The site on this holo-[acyl-carrier-protein] synthase, from unclassified Pelagibacteraceae, posed a mixed chemical problem. Its helices and loops placed aromatic and aliphatic side chains, which favor burial, beside charged groups and exposed backbone, which need polar partners once water is displaced. A nanobody had to accommodate both on one binding face.

Target sequence (possibly one domain of the protein): MIIGHGIDLLEIKRVSDIYQKFNDTFVYKYFALDKIDKITPKILSNNFAIKEAFSKSLGLGFRAPCFPKDISVQRDKMGKPEIFPKNELNEYMKEKFGNFLIHVSLSDTKKYSIASVIIEKT

Starting nanobody: QVQLQESGGGLVQAGGSLRLSCVASGRTSSLTRMVWFRQAPGKERKFVAAIRNGRLSYAESVKGRFTISRDNAKNTVHLQMNSLKPEDTAVYYCHSVDDNTGEQYWGKGTQVTVSS

Predicted structure:
Amino acid sequence: MIIGHGIDLLEIKRVSDIYQKFNDTFVYKYFALDKIDKITPKILSNNFAIKEAFSKSLGLGFRAPCFPKDISVQRDKMGKPEIFPKNELNEYMKEKFGNFLIHVSLSDTKKYSIASVIIEKT
Amino acid sequence: QVQLQESGGGLVQAGGSLRLSCVASGRTSSLTRMVWFRQAPGKERKFVAAIRNGRLSYAESVKGRFTISRDNAKNTVHLQMNSLKPEDTAVYYCHSVDDNTGEQYWGKGTQVTVSS
């Protein structure tokens, strides 16, 4: 059973501009830098799009308990993105949905990143 | 390759001061920002202060007590920590990013312990 679906499209230049202007507060609070391989506008944009799409798939946006820092984005061995909810977000989802799977897809061009997240109850 | 090495950590009483240093070596020409993070036991690594092209930034918890500065001639960044509190106890890490490649560099950390 599909619990939710979220999609996010964003312009990489906007993230690049934010990173250049506000990287010291926004980037360091929003991203766990020790969990990101490289810090480039495309990698940041892809991560942001995934987190936004995930927050939309829950219908919450970035509101309690769905905070950006608790949406862990990782890559498997083949480079496929995966989401691991953490802390209160994980407890909320376990309590509300029981067992679930999170499916993530990502595509990008020179100018845009797009992410799709589907949450299914198992 | 880039190496970051922190120094200046130690034990100090509350209200005291310490000055941390981070020396960057190797291919440092693309490192326009230098950042201090800290990590208390069992906690996630948190932002403390940053300097980039003369712009200074501080975490709210250290504003007014900590001052970051950079000596470009020595490729060294300093963190002057005044009015230290027990909650400032952590390992302090120096961090930078290569602006061209996005490659991250972390020092090994220096321990700061503030006793009450």

Computation supplied every structure and every verdict on binding; nothing was measured. Residues are numbered sequentially along each chain, not by an antibody scheme. All substitutions were in the binder, and each mutant was made from and compared with the incumbent, the best design up to that point.

In the starting model, binder V35, F37 and F47 packed on target Y28, while binder R33 and R52 reached target Y19 and Q20. CDR3 lay against target L33, I36 and I39.

## Mutant 1: V97->I

With V97->I in CDR3, predicted affinity increased. Both valine and isoleucine packed on target I39, and the extra carbon probably filled this hydrophobic contact more completely. Elsewhere, binder R45 gained packing on target D34, binder A50 packed on target Y28, and binder S57 formed a hydrogen bond to target T25, so a small adjustment of the whole interface may have contributed. This mutant became the incumbent.

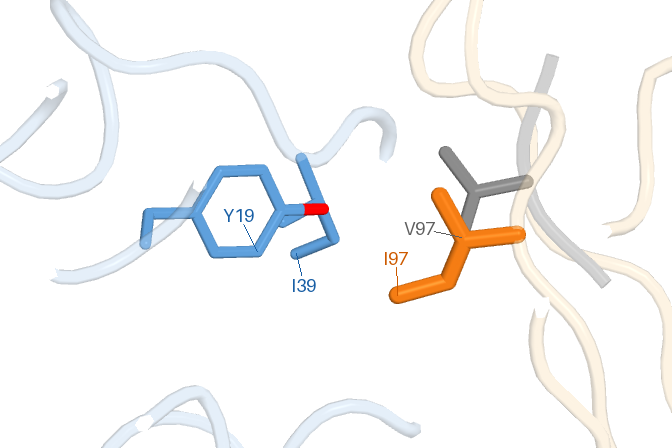
V97->I near target Y19 and I39, with the old side chain in gray, the new one in orange and target residues in blue. Here and below, any dashes link polar atoms that lie close in one sampled model; the description keeps to bonds found in a majority of the models.

## Mutant 2: T101->W

The CDR3 substitution T101->W left predicted affinity essentially unchanged. Threonine had only grazed target K38 and T40, whereas tryptophan packed on target Y19, I39, T40, P41 and L44. Binder R33 and F37 also gained packing, and binder E44 formed a salt bridge with target K35. However, the contacts that binder R45, A50 and S57 had acquired in mutant 1 disappeared. Gains and losses may have cancelled, and the incumbent was retained.

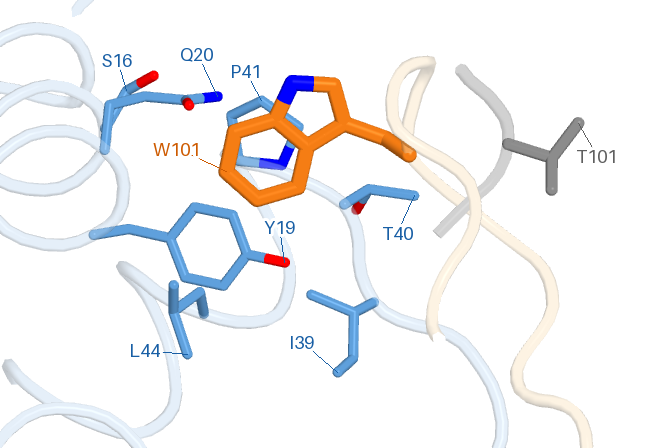
T101->W with target Y19, I39, T40, P41 and L44.

## Mutant 3: R52->Y and Q104->Y

Combining R52->Y in CDR2 with Q104->Y in CDR3 gave a mutant that ranked far worse, and no reliable binding pose emerged. In the incumbent, R52 hydrogen-bonded to the backbone of target Y19 and formed a salt bridge with target D24. Q104 hydrogen-bonded to the backbone of target L33 and I36 and packed on target L33 and I39. Uncharged, rigid tyrosines probably reproduced these interactions poorly, though either substitution could have caused the loss.

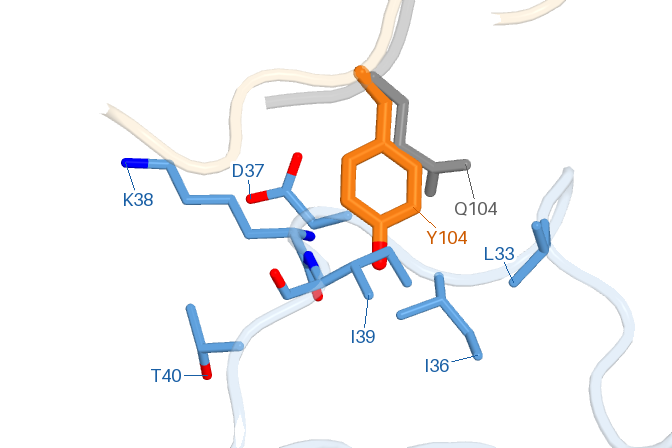
Q104->Y laid onto the earlier design's pose, near target L33, I36, D37 and I39.

## Mutant 4: R33->S and G102->N

R33->S in CDR1, paired with G102->N in CDR3, sharply decreased predicted affinity. The complex could not be modelled with confidence. R33 had packed on and hydrogen-bonded to target Y19 while forming a salt bridge with target D24, and serine has neither the reach nor the charge for that role. G102 had made a backbone-to-backbone hydrogen bond with target I39, a close approach that an added side chain might obstruct. The two effects could not be separated.

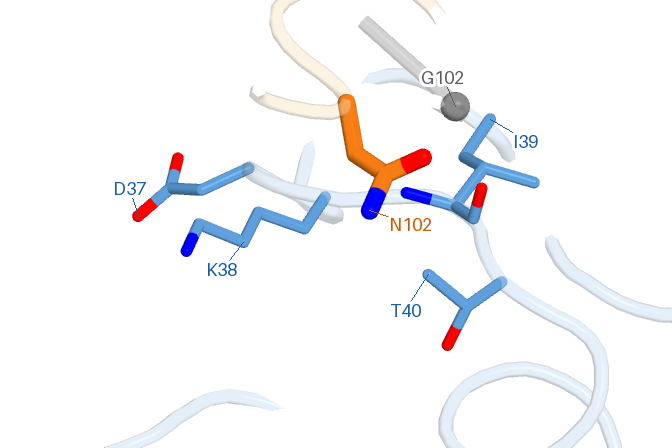
G102->N beside target D37, K38, I39 and T40.

## Mutant 5: S57->R

The mutant carrying S57->R in CDR2 ranked far worse. Serine had hydrogen-bonded to target T25; with arginine, the binder's position became uncertain. A short hydroxyl side chain works at close range, and the much longer arginine may not have fitted. It would also have added positive charge to a loop that already held R52 and R55.

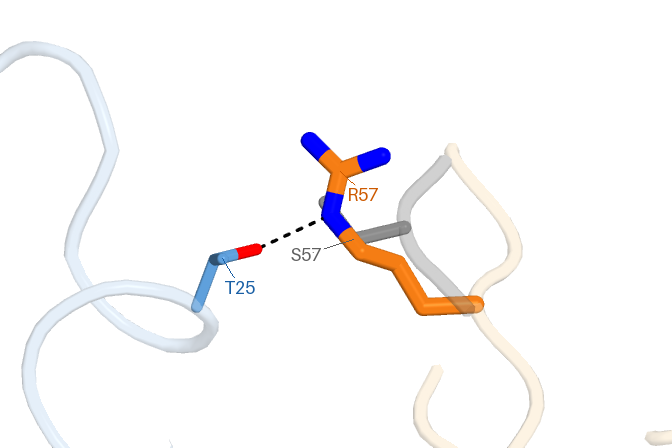
S57->R next to target T25.

## Mutant 6: A50->L

Predicted affinity decreased with A50->L in CDR2. Leucine packed on target Y28 as alanine had, but binder R52 lost its hydrogen bond to the backbone of target Y19, and binder S57 lost its bond to target T25. The larger side chain probably held the loop slightly off the surface, weakening polar contacts without reaching any new partner.

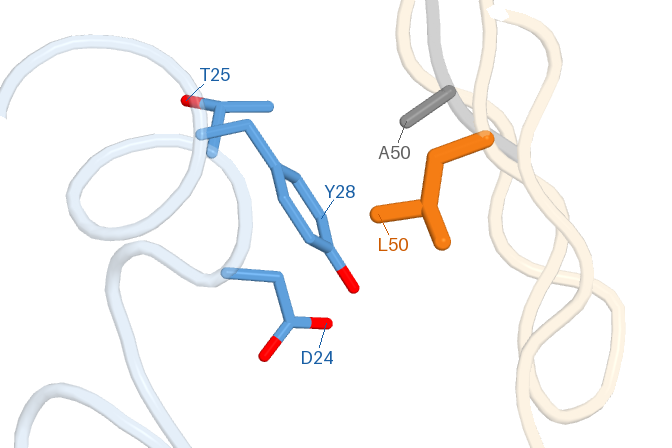
A50->L among target D24, T25 and Y28.

## Mutant 7: R33->H and R52->P

Substituting both R33->H and R52->P produced a large decrease in predicted affinity and left no convincing pose. Each arginine had formed a salt bridge with target D24 and a hydrogen bond to target Y19. Histidine is shorter and mostly neutral, while proline offers no hydrogen-bond donor and may distort CDR2. The acidic patch presumably went unmatched, but neither substitution could be blamed individually.

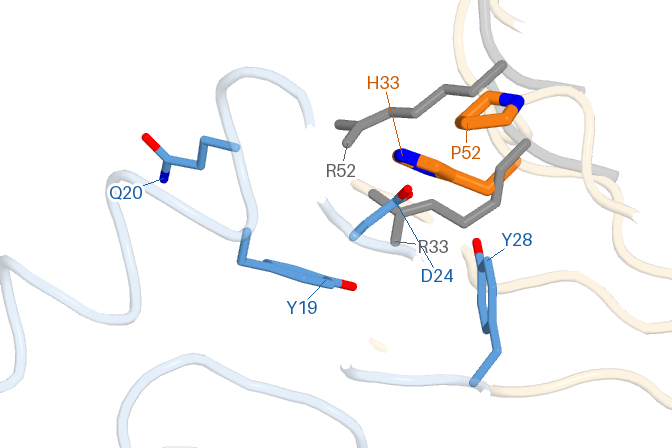
R33->H and R52->P laid onto the earlier design's pose, with target Y19, Q20, D24 and Y28.

## Mutant 8: R55->L

R55->L, in CDR2, ranked worse than the incumbent. Arginine had packed on target F22, whereas leucine made no persistent contact with the target, and the hydrogen bond between binder S57 and target T25 was also lost. Although leucine is ordinarily a good partner for phenylalanine, this position appeared to benefit from arginine's long, flexible reach.

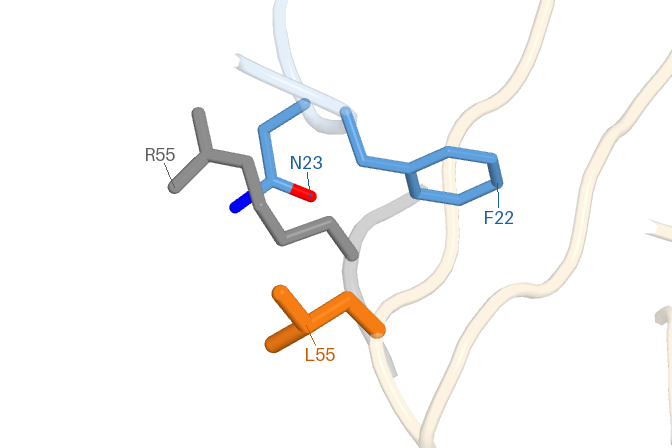
R55->L near target F22 and N23.

## Mutant 9: R33->W and Q104->Y

When R33->W was combined with Q104->Y, predicted affinity decreased steeply. No dependable model of the complex was obtained. Tryptophan could not replace the salt bridge from R33 to target D24, and tyrosine may have been too bulky where Q104 had met the backbone of target L33 and I36. Q104->Y had also appeared in mutant 3, but always alongside an arginine substitution, so its own cost remained unknown.

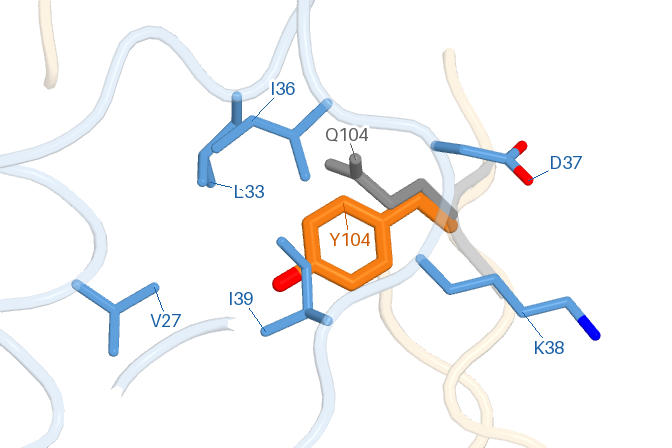
Q104->Y laid onto the earlier design's pose, among target V27, L33, I36 and I39.

## Mutant 10: Q104->P

The single CDR3 substitution Q104->P ranked far worse, with no well-defined pose. Proline could not make glutamine's hydrogen bonds to the backbone of target L33 and I36. It also removes the backbone NH and restricts the main chain, which may have mattered more in a stretch of CDR3 lying so close to the target loop.

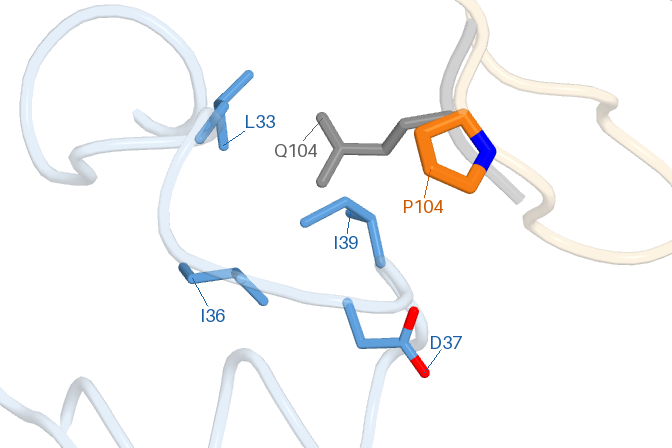
Q104->P laid onto the earlier design's pose, near target L33, I36, D37 and I39.

## Mutant 11: E103->Y and Q104->A

Together, E103->Y and Q104->A in CDR3 increased predicted affinity substantially. Glutamate had made only marginal contact with target K38, whereas tyrosine packed on it, as an aromatic ring can against lysine's aliphatic chain. Alanine gave up glutamine's contacts with target L33, I36 and I39, but packed on target D37 and formed a backbone-to-backbone hydrogen bond with it. The smaller side chain probably let the main chains approach, extending the pairing between binder G102 and target I39. Proline could not have donated such a bond.

Binder F37 gained packing on target D34, and binder F47 and A50 on target D24, while the contacts first gained in mutant 1 were lost. Neither substitution was tested alone, so the credit belonged to the pair. Both were carried forward with I97 in the new incumbent.

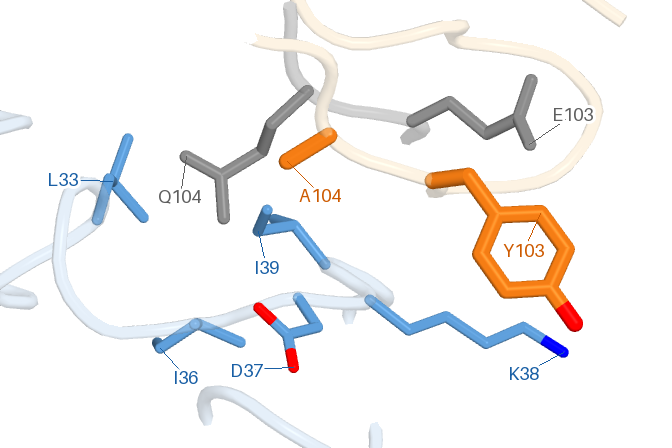
E103->Y and Q104->A with target L33, I36, D37, K38 and I39.

## Mutant 12: R52->T and A104->Y

The pair R52->T and A104->Y ranked far worse than the new incumbent and could not be placed reliably on the target. R52 now hydrogen-bonded to the backbone of target Y19, Q20 and F22, packed on Q20 and formed a salt bridge with target D24, a network beyond threonine's reach. Tyrosine may also have disrupted the backbone pairing of A104 with target D37. Either change could have accounted for the result.

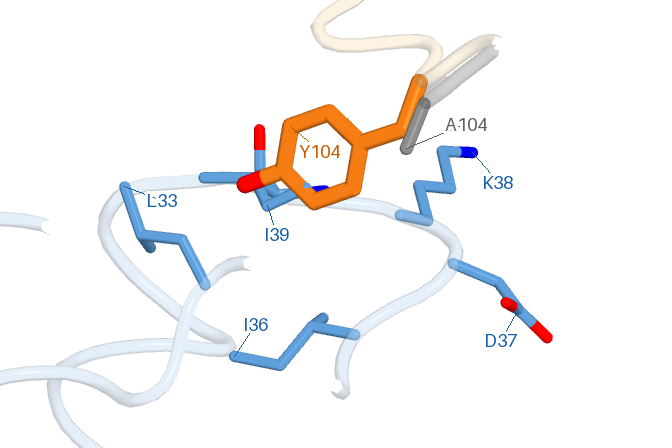
A104->Y laid onto the earlier design's pose, beside target I36, D37, K38 and I39.

## Mutant 13: R52->F and G102->P

R52->F with G102->P greatly decreased predicted affinity, and the binding mode was unresolved. Phenylalanine offered neither charge nor donors for target D24 and the neighboring backbone carbonyls. Proline replaced the most flexible residue with the most constrained, just where G102 had paired with the backbone of target I39. Both were plausible causes.

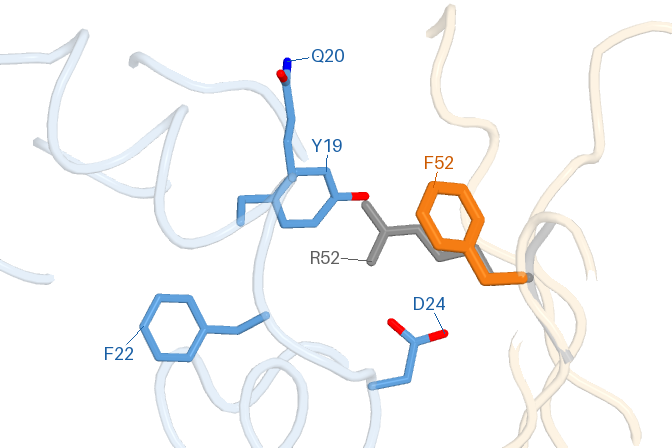
R52->F laid onto the earlier design's pose, with target Y19, Q20, F22 and D24.

## Mutant 14: R33->D

On its own, R33->D in CDR1 ranked far worse and yielded no trustworthy pose. In the incumbent, R33 packed on target Y19 and Y28, hydrogen-bonded to Y19 and formed a salt bridge with target D24. Aspartate shortened the side chain and reversed its charge, probably sacrificing the packing and turning attraction to D24 into repulsion.

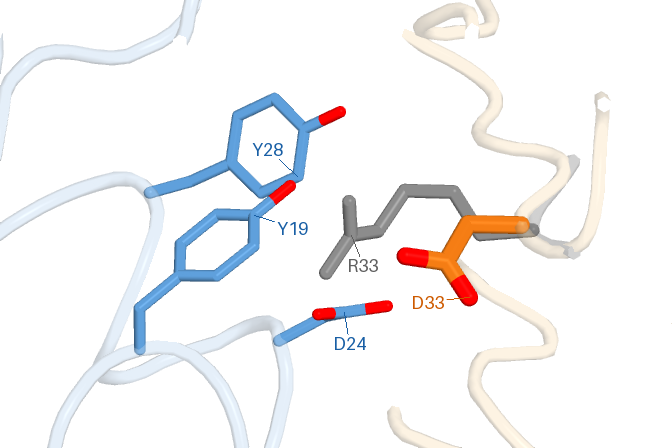
R33->D laid onto the earlier design's pose, near target Y19, D24 and Y28.

## Mutant 15: R55->W

After R55->W in CDR2, predicted affinity decreased markedly. No pose was predicted with confidence. In this incumbent, R55 hydrogen-bonded to the backbone of target Q20 and K21, which a rigid indole was unlikely to reproduce. Taken with the milder decrease for leucine in the earlier background, this suggested that a long, flexible donor suited the position better than hydrophobic bulk.

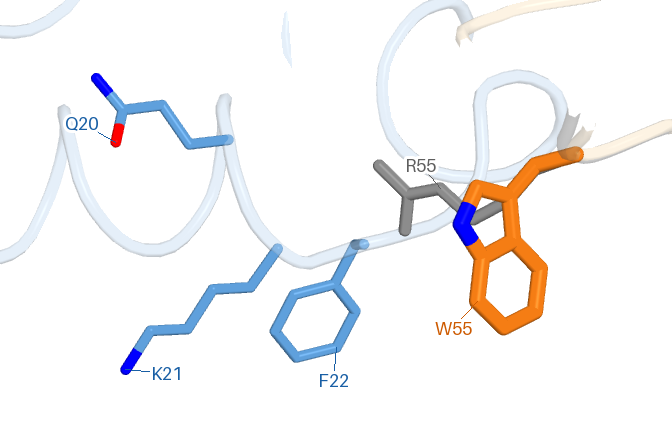
R55->W laid onto the earlier design's pose, beside target Q20, K21 and F22.

## Mutant 16: R33->W

R33->W, this time without a second substitution, ranked far worse, and the model did not settle on a binding mode. Tryptophan might in principle have packed on target Y19 and Y28 as arginine had, but it could form no salt bridge with target D24. Because a neutral residue was also so costly, charge repulsion was probably not the whole explanation for mutant 14.

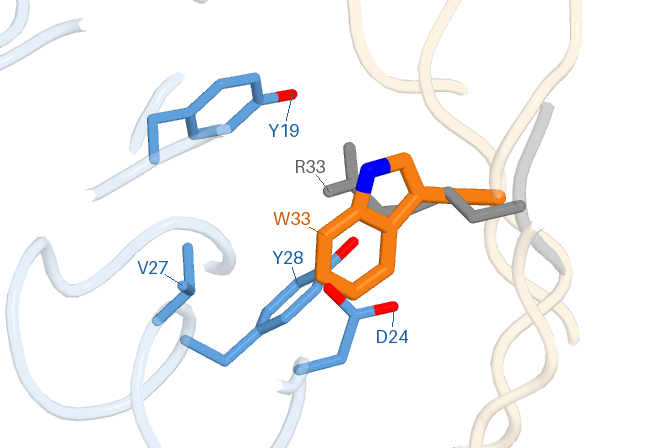
R33->W laid onto the earlier design's pose, among target Y19, D24, V27 and Y28.

## Mutant 17: R33->Y

R33->Y brought a large decrease in predicted affinity, again without a credible pose. Tyrosine offered a ring for target Y19 and Y28 and a hydroxyl for hydrogen bonding, but no positive charge for target D24. The single substitutions at this position together implied a need for arginine's combination of length, flexibility and charge.

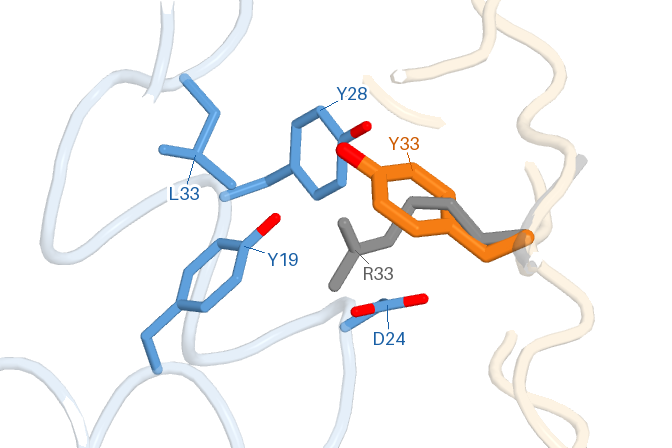
R33->Y laid onto the earlier design's pose, with target Y19, D24, Y28 and L33.

## Mutant 18: Y103->F and A104->S

The CDR3 mutant with Y103->F and A104->S ranked far worse, and its placement on the target was uncertain. The substitutions only removed one hydroxyl and added another. Phenylalanine should still have been able to pack on target K38, and serine kept the backbone groups with which A104 had bonded to target D37. The contacts did not explain so large a loss or show which substitution was responsible.

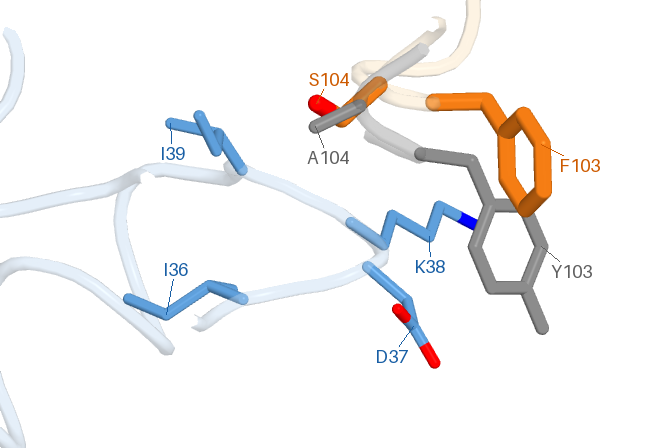
Y103->F and A104->S near target I36, D37, K38 and I39.

## Mutant 19: V35->I

With V35->I in CDR1, predicted affinity decreased sharply and no reliable pose remained. Valine had packed on target Y28, which was also enclosed by binder R33, F37, F47 and H95. The same added carbon that had helped at position 97 probably found no room in this crowded pocket.

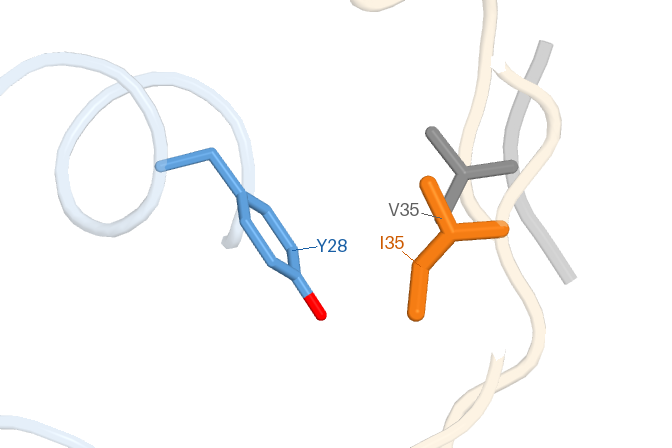
V35->I against target Y28.

## What the target wants from a binder

The best design overall was mutant 11, carrying V97->I, E103->Y and Q104->A. It ranked far better than the starting nanobody, although confidence in its predicted interface was only moderate.

Final sequence: QVQLQESGGGLVQAGGSLRLSCVASGRTSSLTRMVWFRQAPGKERKFVAAIRNGRLSYAESVKGRFTISRDNAKNTVHLQMNSLKPEDTAVYYCHSIDDNTGYAYWGKGTQVTVSS

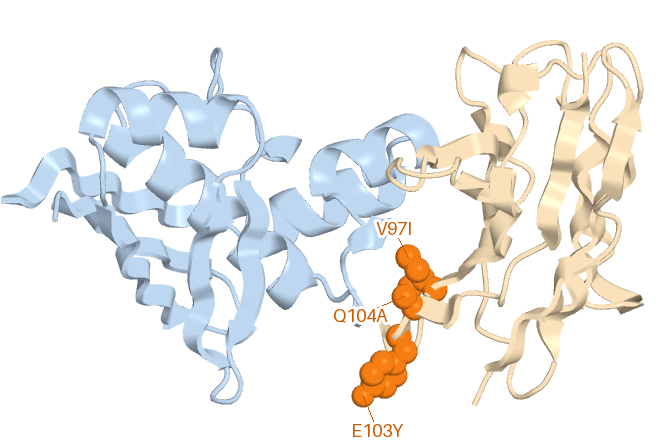
The whole final complex, with the target in pale blue, the binder in pale orange and side chains that differ from the start as orange spheres.

Around target D24 and the backbone from Y19 to F22, the predictions favored long, positively charged hydrogen-bond donors, supplied by binder R33, R52 and R55. Single substitutions supported this at positions 33 and 55, whereas R52 was changed only in pairs. Target Y28 was best served by a snug pocket of binder V35, F37, F47 and H95, with small residues nearby at binder positions 50 and 57.

Along target D37 to I39, the predictions favored close backbone pairing through binder G102 and A104, an isoleucine at 97 against target I39, and a tyrosine at 103 against target K38, with Y103 and A104 supported only as a pair. They disfavored acidic or aromatic replacements for R33, hydrophobic replacements for R55, larger side chains at 35, 50 and 57, and proline at 104. Added contact alone, as with W101, brought no predicted gain.